# Designing a minibinder against a Cucumis histidine-containing phosphotransfer protein

Target, a histidine-containing phosphotransfer protein from Cucumis (possibly one domain of it): MSAAASSSSSHSQPPRSQQQMIHKFIDALRQQGFLDDDFNNRRTAPGHLDSLVTFCVESEPKLEIIQKSLEGEHLDFRTAISTAEMIRSAAARVGGSRVASACIALQEHLNNNNLNGSKEAYKKLSWEYYVIRDSFHHMLQAEKTVEV

Starting binder, 93 residues: SDIEEARRLLRRFYDILFNNGDDPDSREEIVDLIEEIAAAIRRIARDDPDAADDLLRELRSFAKSVRTEPPMALMKRFARIRIKIYWLLLAVD

Backbone model:
């Protein structure tokens, strides 16, 4: 109502509830395995937010490379394996444990020459990546509203 | 609870989309699930309906595209919408 007018101009106040929401969101992601247990420790390091952006910018084109390696007339499992390893390593560095595990599963199918299993594992990897990408984007957006 | 129901519906959505996302009958089931998710969200946000307006609009748009979009596009949209739903559920709890 009208009495809360100065309180309802909450965009001029530090969003304490926003900070609590970011914490709850990260904890929920950790419970589901999307983030590893060390993710919160990495958050205190300088450049943490930039590393999340770098992970997304570098990993997304690599997903395209893997997809093309599994489609055309000339399958290229070697490229798919090496590209998946790059994503696995980057995901491990930012704490994206489901993405890292999905990369390992894809590499296992590729090493066994299992094309259908590889395509299913790629679909799983794509899902895990888009969930964590959109999660990181949501976190980054929420962190920046605290500055305003 | 409505929150547990929403989580169950999201898990079912994922299972159908990932296991049978190309099948037309499965796509009709996904449309039905979107309607059930929307209903659960309306109940969860009953005391503050404006909080869910944008999300519900997004779900209606998603339902319209389910029958025609490639499975990968559906997965990308589902991932984004899932994050928004999950955020809402955490805010209510």
């Amino acid at each position: 109502m009208s009495a809360a007018a100065s309180s309802s101009s909450s965009h001029s106040q530090p969003p304490r509830s926003q900070q609590q929401m970011i914490h709850k969101f990260i904890d929920a992601l950790r419970q589901q395995g999307f983030l590893d247990d060390d993710f919160n420790n990495r958050r205190t390091a300088p450049g943490h937010l930039d590393s999340l952006v770098t992970f997304c910018v570098e990993s997304e084109p690599k997903l395209e490379i893997i997809q093309k390696s599994l489609e055309g007339e000339h399958l290229d499992f070697r490229t798919a394996i090496s590209t998946a390893e790059m994503i696995r390593s980057a995901a491990a560095r930012v704490g994206g444990s489901r993405v890292a595990s999905a990369c390992i599963a894809l590499q296992e199918h590729l090493n066994n020459n299992n094309l259908n299993g590889s395509k299913e594992a790629y679909k799983k990897l794509s899902w895990e990546y888009y969930v964590i990408r959109d999660s990181f984007h949501h976190m980054l957006q929420a962190e920046k509203t605290v500055e305003v | 609870s409505d929150i547990e129901e929403a989580r169950r519906l999201l898990r079912r959505f994922y299972d159908i989309l990932f296991n049978n996302g190309d099948d037309p009958d499965s796509r009709e089931e996904i449309v039905d699930l979107i309607e059930e998710i929307a209903a659960a969200i309306r109940r969860i946000a009953r005391d503050d309906p404006d909080a869910a307006d944008d999300l519900l609009r997004e779900l209606r748009s998603f339902a319209k595209s389910v029958r025609t979009e490639p499975p990968m596009a559906l997965m990308k949209r589902f991932a984004r919408i899932r994050i928004k739903i999950y955020w809402l559920l955490l805010a209510v709890d």

The site is a mostly helical surface that brings together the target's stretch from M21 to Q32 and its stretch from K123 to A142. The binder meets it mainly through helix 4, with some help from helix 1. All structures and binding effects here come from computation, and none has been measured.

Each mutant is built on the reference, the best design so far, and compared with it. Mutations always refer to the binder.

## Helix 1

Binder F18 rests against target K123, K124 and W127 and makes a backbone hydrogen bond to K123. How does F18L alter recognition of the target?

Prediction: recognition worsens. Leucine touches only K123, while binder M75 loses target K123 and binder A79 loses target W127. The broad phenyl ring probably covers the tryptophan and the lysine stems better than leucine can. F18 stays.

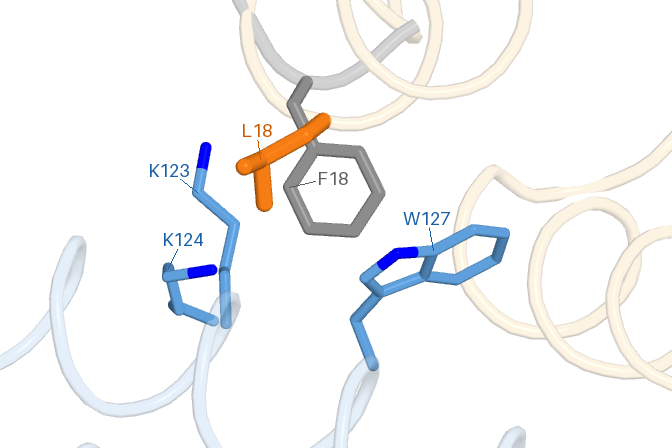
F18L beside target K123, K124 and W127, with the old side chain gray, the new one orange and target residues blue, as in all the close-ups. Throughout, dashed lines are the polar contacts of just the one model drawn; the description keeps to bonds found in a majority of the models.

## The middle of helix 4

Binder R82 hydrogen-bonds to target Q32 and lies against target W127. Does R82Y outperform the reference at binding?

Prediction: yes, it outperforms. Tyrosine keeps the W127 contact, though not the hydrogen bond. Binder K76 gains a salt bridge to target E60, and binder I83 reaches target V131. One possible reason is that this partly nonpolar patch is better off without arginine's charge. The R82Y mutant becomes the reference.

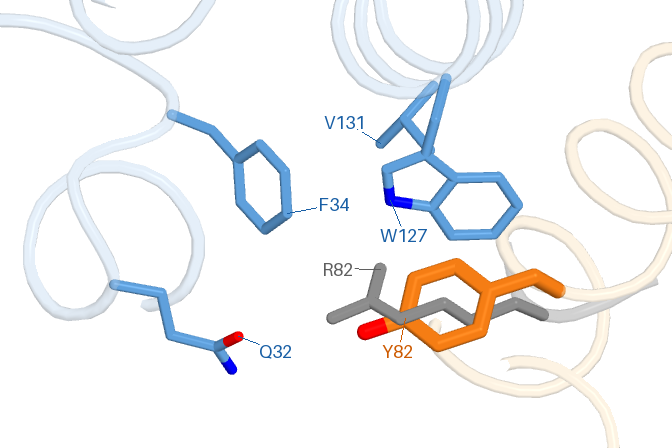
R82Y with target Q32, F34, W127 and V131.

Binder Y82 now leans on target W127. Does Y82G send binding up, send it down or leave it flat?

Prediction: flat. Glycine makes no lasting contact, and binder I83 loses target V131. Since the ring can go at little cost, the earlier gain may owe more to removing arginine than to adding tyrosine. The reference keeps Y82.

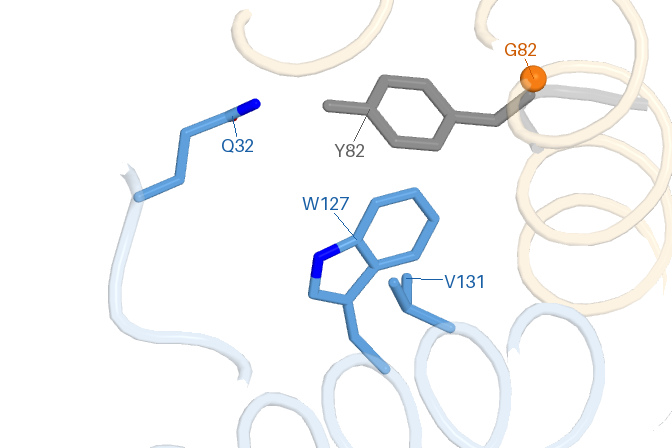
Y82G with target Q32, W127 and V131.

Further along, binder W87 spans target M21, F25, H138 and A142. Does binding rise after W87L?

Prediction: no, it stays about level. Leucine retains F25 and H138. Binder I83 loses target S135 and H138, and binder R80 moves near the similarly charged target R133. A smaller hydrophobic side chain apparently covers enough of this patch. W87 stays.

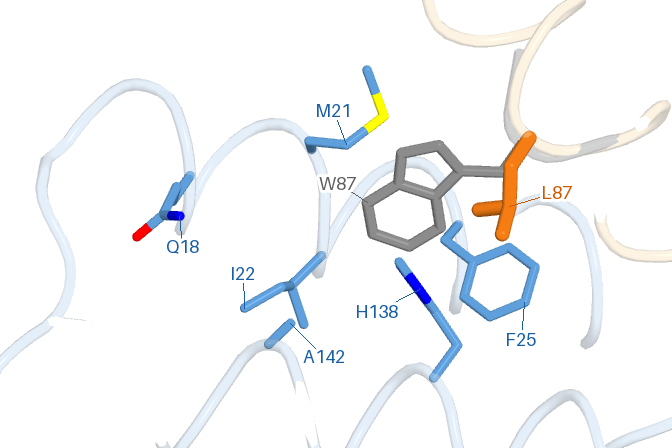
W87L with target Q18, M21, I22, F25, H138 and A142.

## Position 79, its neighbours and the loop before helix 4

Binder A79 sits against target W127, Y130 and V131. How does A79S rate as a modification to binding?

Prediction: harmful, most likely. Serine keeps those contacts and adds a hydrogen bond to target D134. However, binder R80 loses D134, and binder K76 moves away from target E60 and R133. The new bond may not repay the cost of putting a hydroxyl among hydrophobic side chains. A79 stays.

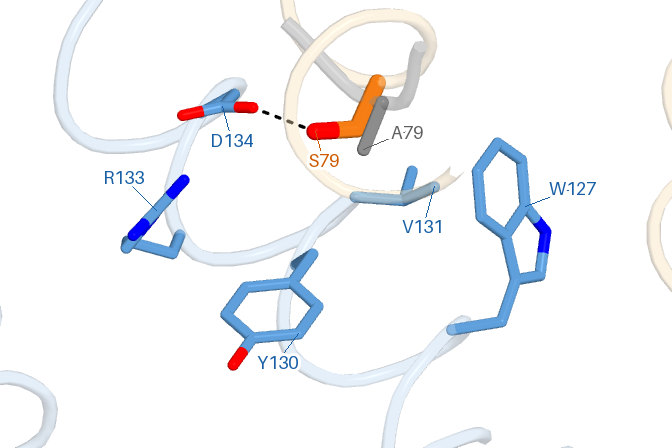
A79S with target W127, Y130, V131, R133 and D134.

Binder A79 and Y82 both touch target W127, and A79 also meets Y130 and V131. Would A79K together with Y82A be a gain or a loss for binding?

Prediction: a large loss. The binder adopts a different pose, with K79 forming a salt bridge to target E58 and A82 just grazing target V57. Lysine is the likelier cause, since position 82 tolerated glycine, but this pair alone cannot separate the effects. Neither mutation is kept.

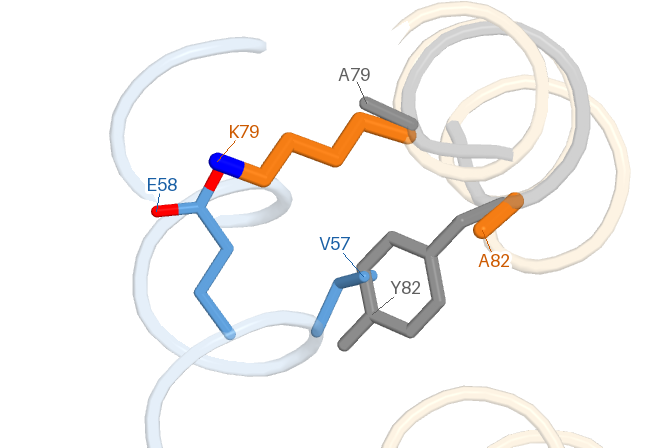
A79K and Y82A with target V57 and E58, the old binder superimposed on the new pose.

How does A79M, at the spot where the binder's methyl group meets target W127, Y130 and V131, alter recognition?

Prediction: recognition worsens sharply. Methionine touches the same residues, and there are new contacts from binder L17 and F18 to target W127 and from binder M75 to target Y130. As with serine, though, binder K76 and R80 lose their partners. The longer side chain probably keeps the helix from seating closely, so more contacts need not mean a better fit. A79 stays.

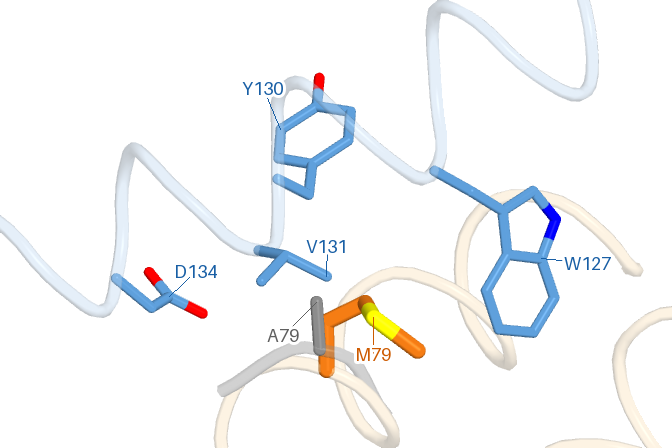
A79M with target W127, Y130, V131 and D134.

Binder E69 lies in the loop before helix 4 and has no persistent contact with the target. Does E69D outperform the reference?

Prediction: no, they perform alike. Aspartate also stays clear of the target, and shortening an acidic side chain outside the interface presumably changes little. E69 stays.

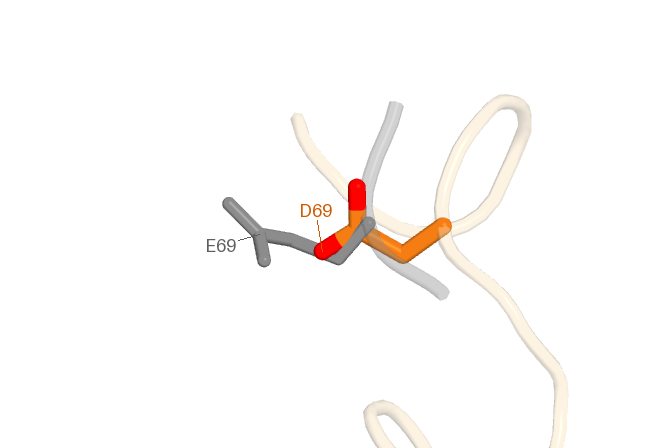
E69D, with no target residue near enough to be drawn.

With A79K alone, lysine replaces the binder alanine that faces target W127, Y130 and V131. Is binding up, down or flat?

Prediction: far down. No reliable bound arrangement emerges, so there are no new contacts to interpret. Lysine by itself is enough to cause a large loss, probably because it is both long and charged in a tight, nonpolar space. A79 stays.

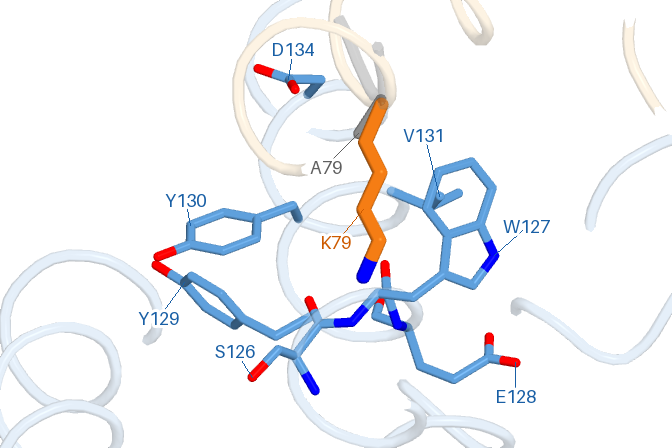
A79K superimposed on the earlier design's pose, with target S126, W127, E128, Y129, Y130, V131 and D134.

Does binding rise after A79Y, which offers a ring in place of the methyl group to target W127, Y130 and V131?

Prediction: no, it falls steeply. The model cannot place this mutant on the target with confidence. Aromatic neighbours seem to be no help where there is no room for another ring. A79 stays.

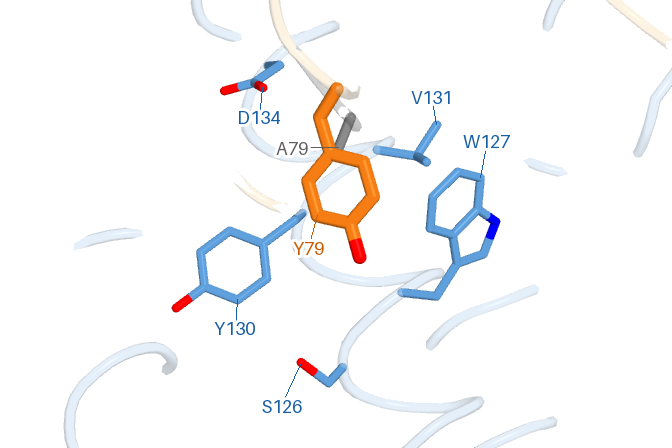
A79Y with target S126, W127, Y130, V131 and D134.

## Along helix 4 and into the tail

Binder Y86 lies against target F25, A28, L29 and Q32, hydrogen-bonding to Q32 and to the backbone of A28. Binder D93, in the tail, only brushes target K24. How does Y86Q combined with D93S rate?

Prediction: beneficial, most likely. Q86 keeps just a hydrogen bond to Q32, S93 still brushes K24, and binder K76 loses its salt bridge to target E60. These contacts do not explain the gain, and neither mutation can be credited alone. The double mutant becomes the reference.

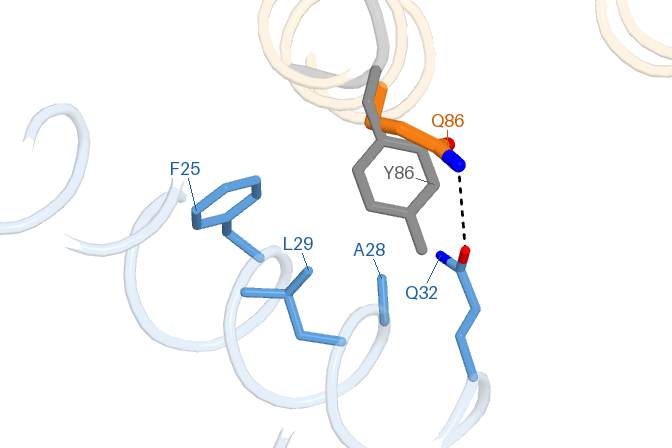
Y86Q with target F25, A28, L29 and Q32.

Near the start of helix 4, binder M75 touches target K123 and W127. Would M75I be a gain or a loss?

Prediction: a gain. Isoleucine keeps both contacts and adds target S126. Binder F18 gives up its backbone hydrogen bond to K123 but settles against W127, while binder M72 reaches target Y122 and binder Y82 reaches target F34. The compact, branched side chain may let the surrounding surfaces fit more closely. The M75I mutant becomes the reference.

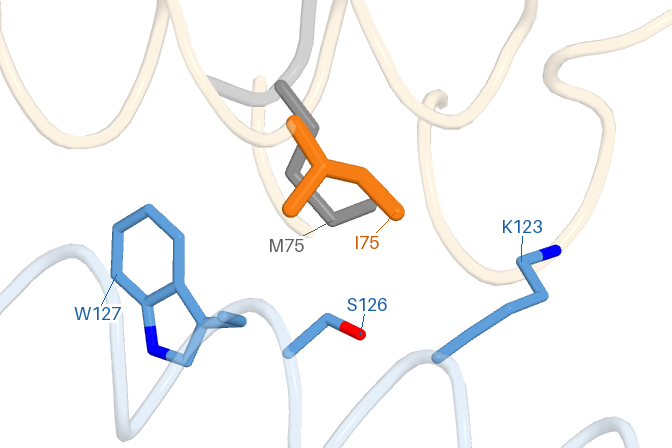
M75I with target K123, S126 and W127.

Binder I83 nestles among target F25, V131, D134, S135 and H138. How does I83V alter recognition?

Prediction: recognition is essentially unchanged. Valine loses F25 and S135 but holds the rest, and binder Y82 picks up V131. A slightly smaller branched side chain seems to serve about as well. I83 stays.

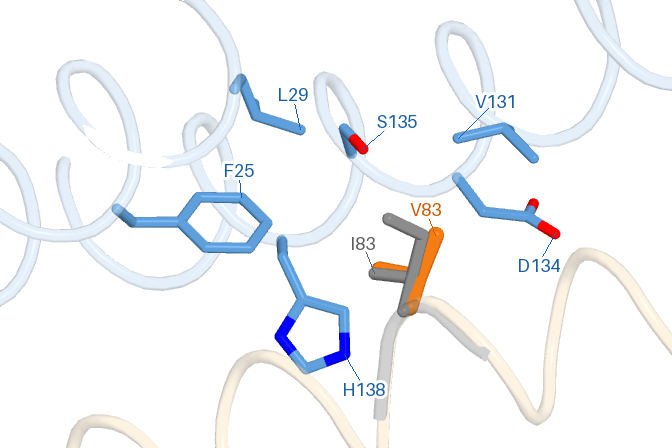
I83V with target F25, L29, V131, D134, S135 and H138.

At the end of helix 4, binder A91 touches target M21. Does A91E outperform the reference?

Prediction: no, they perform alike. Glutamate still touches M21. At this edge of the interface, its charge can probably remain in water. A91 stays.

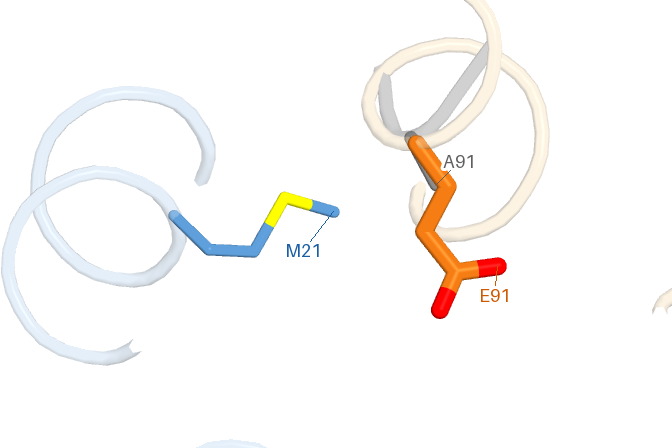
A91E with target M21.

Binder I83 contacts target F25, V131, D134, S135 and H138, while binder W87 covers target M21, F25, H138 and A142. Does I83Y together with W87I send binding up, send it down or leave it flat?

Prediction: far down. Y83 retains only D134 and H138, and I87 only F25 and H138. Binder Y82 gains target V131, but binder A79 loses target W127 and binder R80 loses its backbone hydrogen bond to D134. Since leucine was tolerated at 87, crowding by tyrosine at 83 is a plausible cause, though neither mutation was tried alone. Neither is kept.

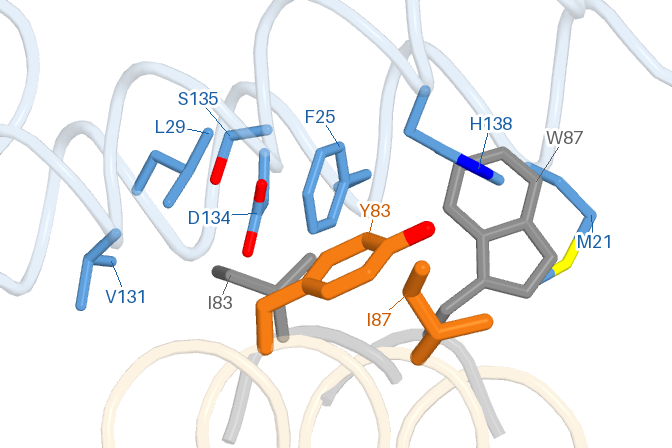
I83Y and W87I with target M21, F25, L29, V131, D134, S135 and H138.

Binder R80 lies against target D134 and makes a backbone hydrogen bond with it. Does binding rise after R80K?

Prediction: no, it stays flat. Lysine preserves both interactions and the positive charge, so arginine's particular head group appears unnecessary. R80 stays.

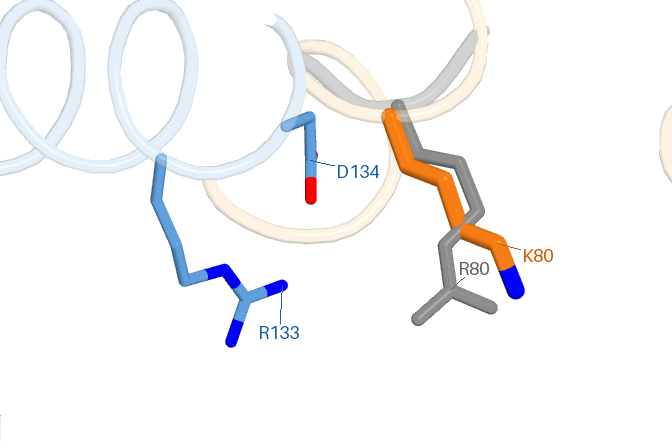
R80K with target R133 and D134.

## What the target wants

The best design carries M75I, R82Y, Y86Q and D93S. It is predicted to bind far better than the starting binder, and its interface is modelled with confidence.

Final binder: SDIEEARRLLRRFYDILFNNGDDPDSREEIVDLIEEIAAAIRRIARDDPDAADDLLRELRSFAKSVRTEPPMALIKRFARIYIKIQWLLLAVS

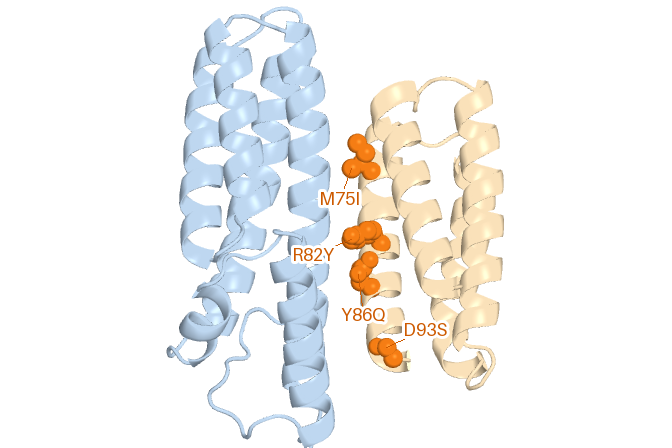
The whole final complex, with the target pale blue, the binder pale orange and side chains that differ from the start shown as orange spheres.

The predictions favor a close hydrophobic fit around target W127, which is surrounded by binder Y14, F18, I75, F78, A79 and Y82. They prefer phenylalanine to leucine at 18 and isoleucine to methionine at 75. Above all, they favor alanine at 79, facing target W127, Y130 and V131. At 82, tyrosine is preferred to arginine and hydrogen-bonds to target Q32 in the final model, although glycine did about as well when tried.

Toward target F25 and H138, the predictions favor isoleucine or valine at binder position 83 and tryptophan or leucine at 87, with the unvaried L90 completing the patch. Glutamine at 86, which also bonds to target Q32, is favored in combination with serine at 93. Position 80 accepts either arginine or lysine, and positions 69 and 91 tolerate the acidic replacements tried.

The changes predicted to be worth avoiding are a polar, long or bulky side chain at 79, leucine at 18, and tyrosine at 83 paired with isoleucine at 87.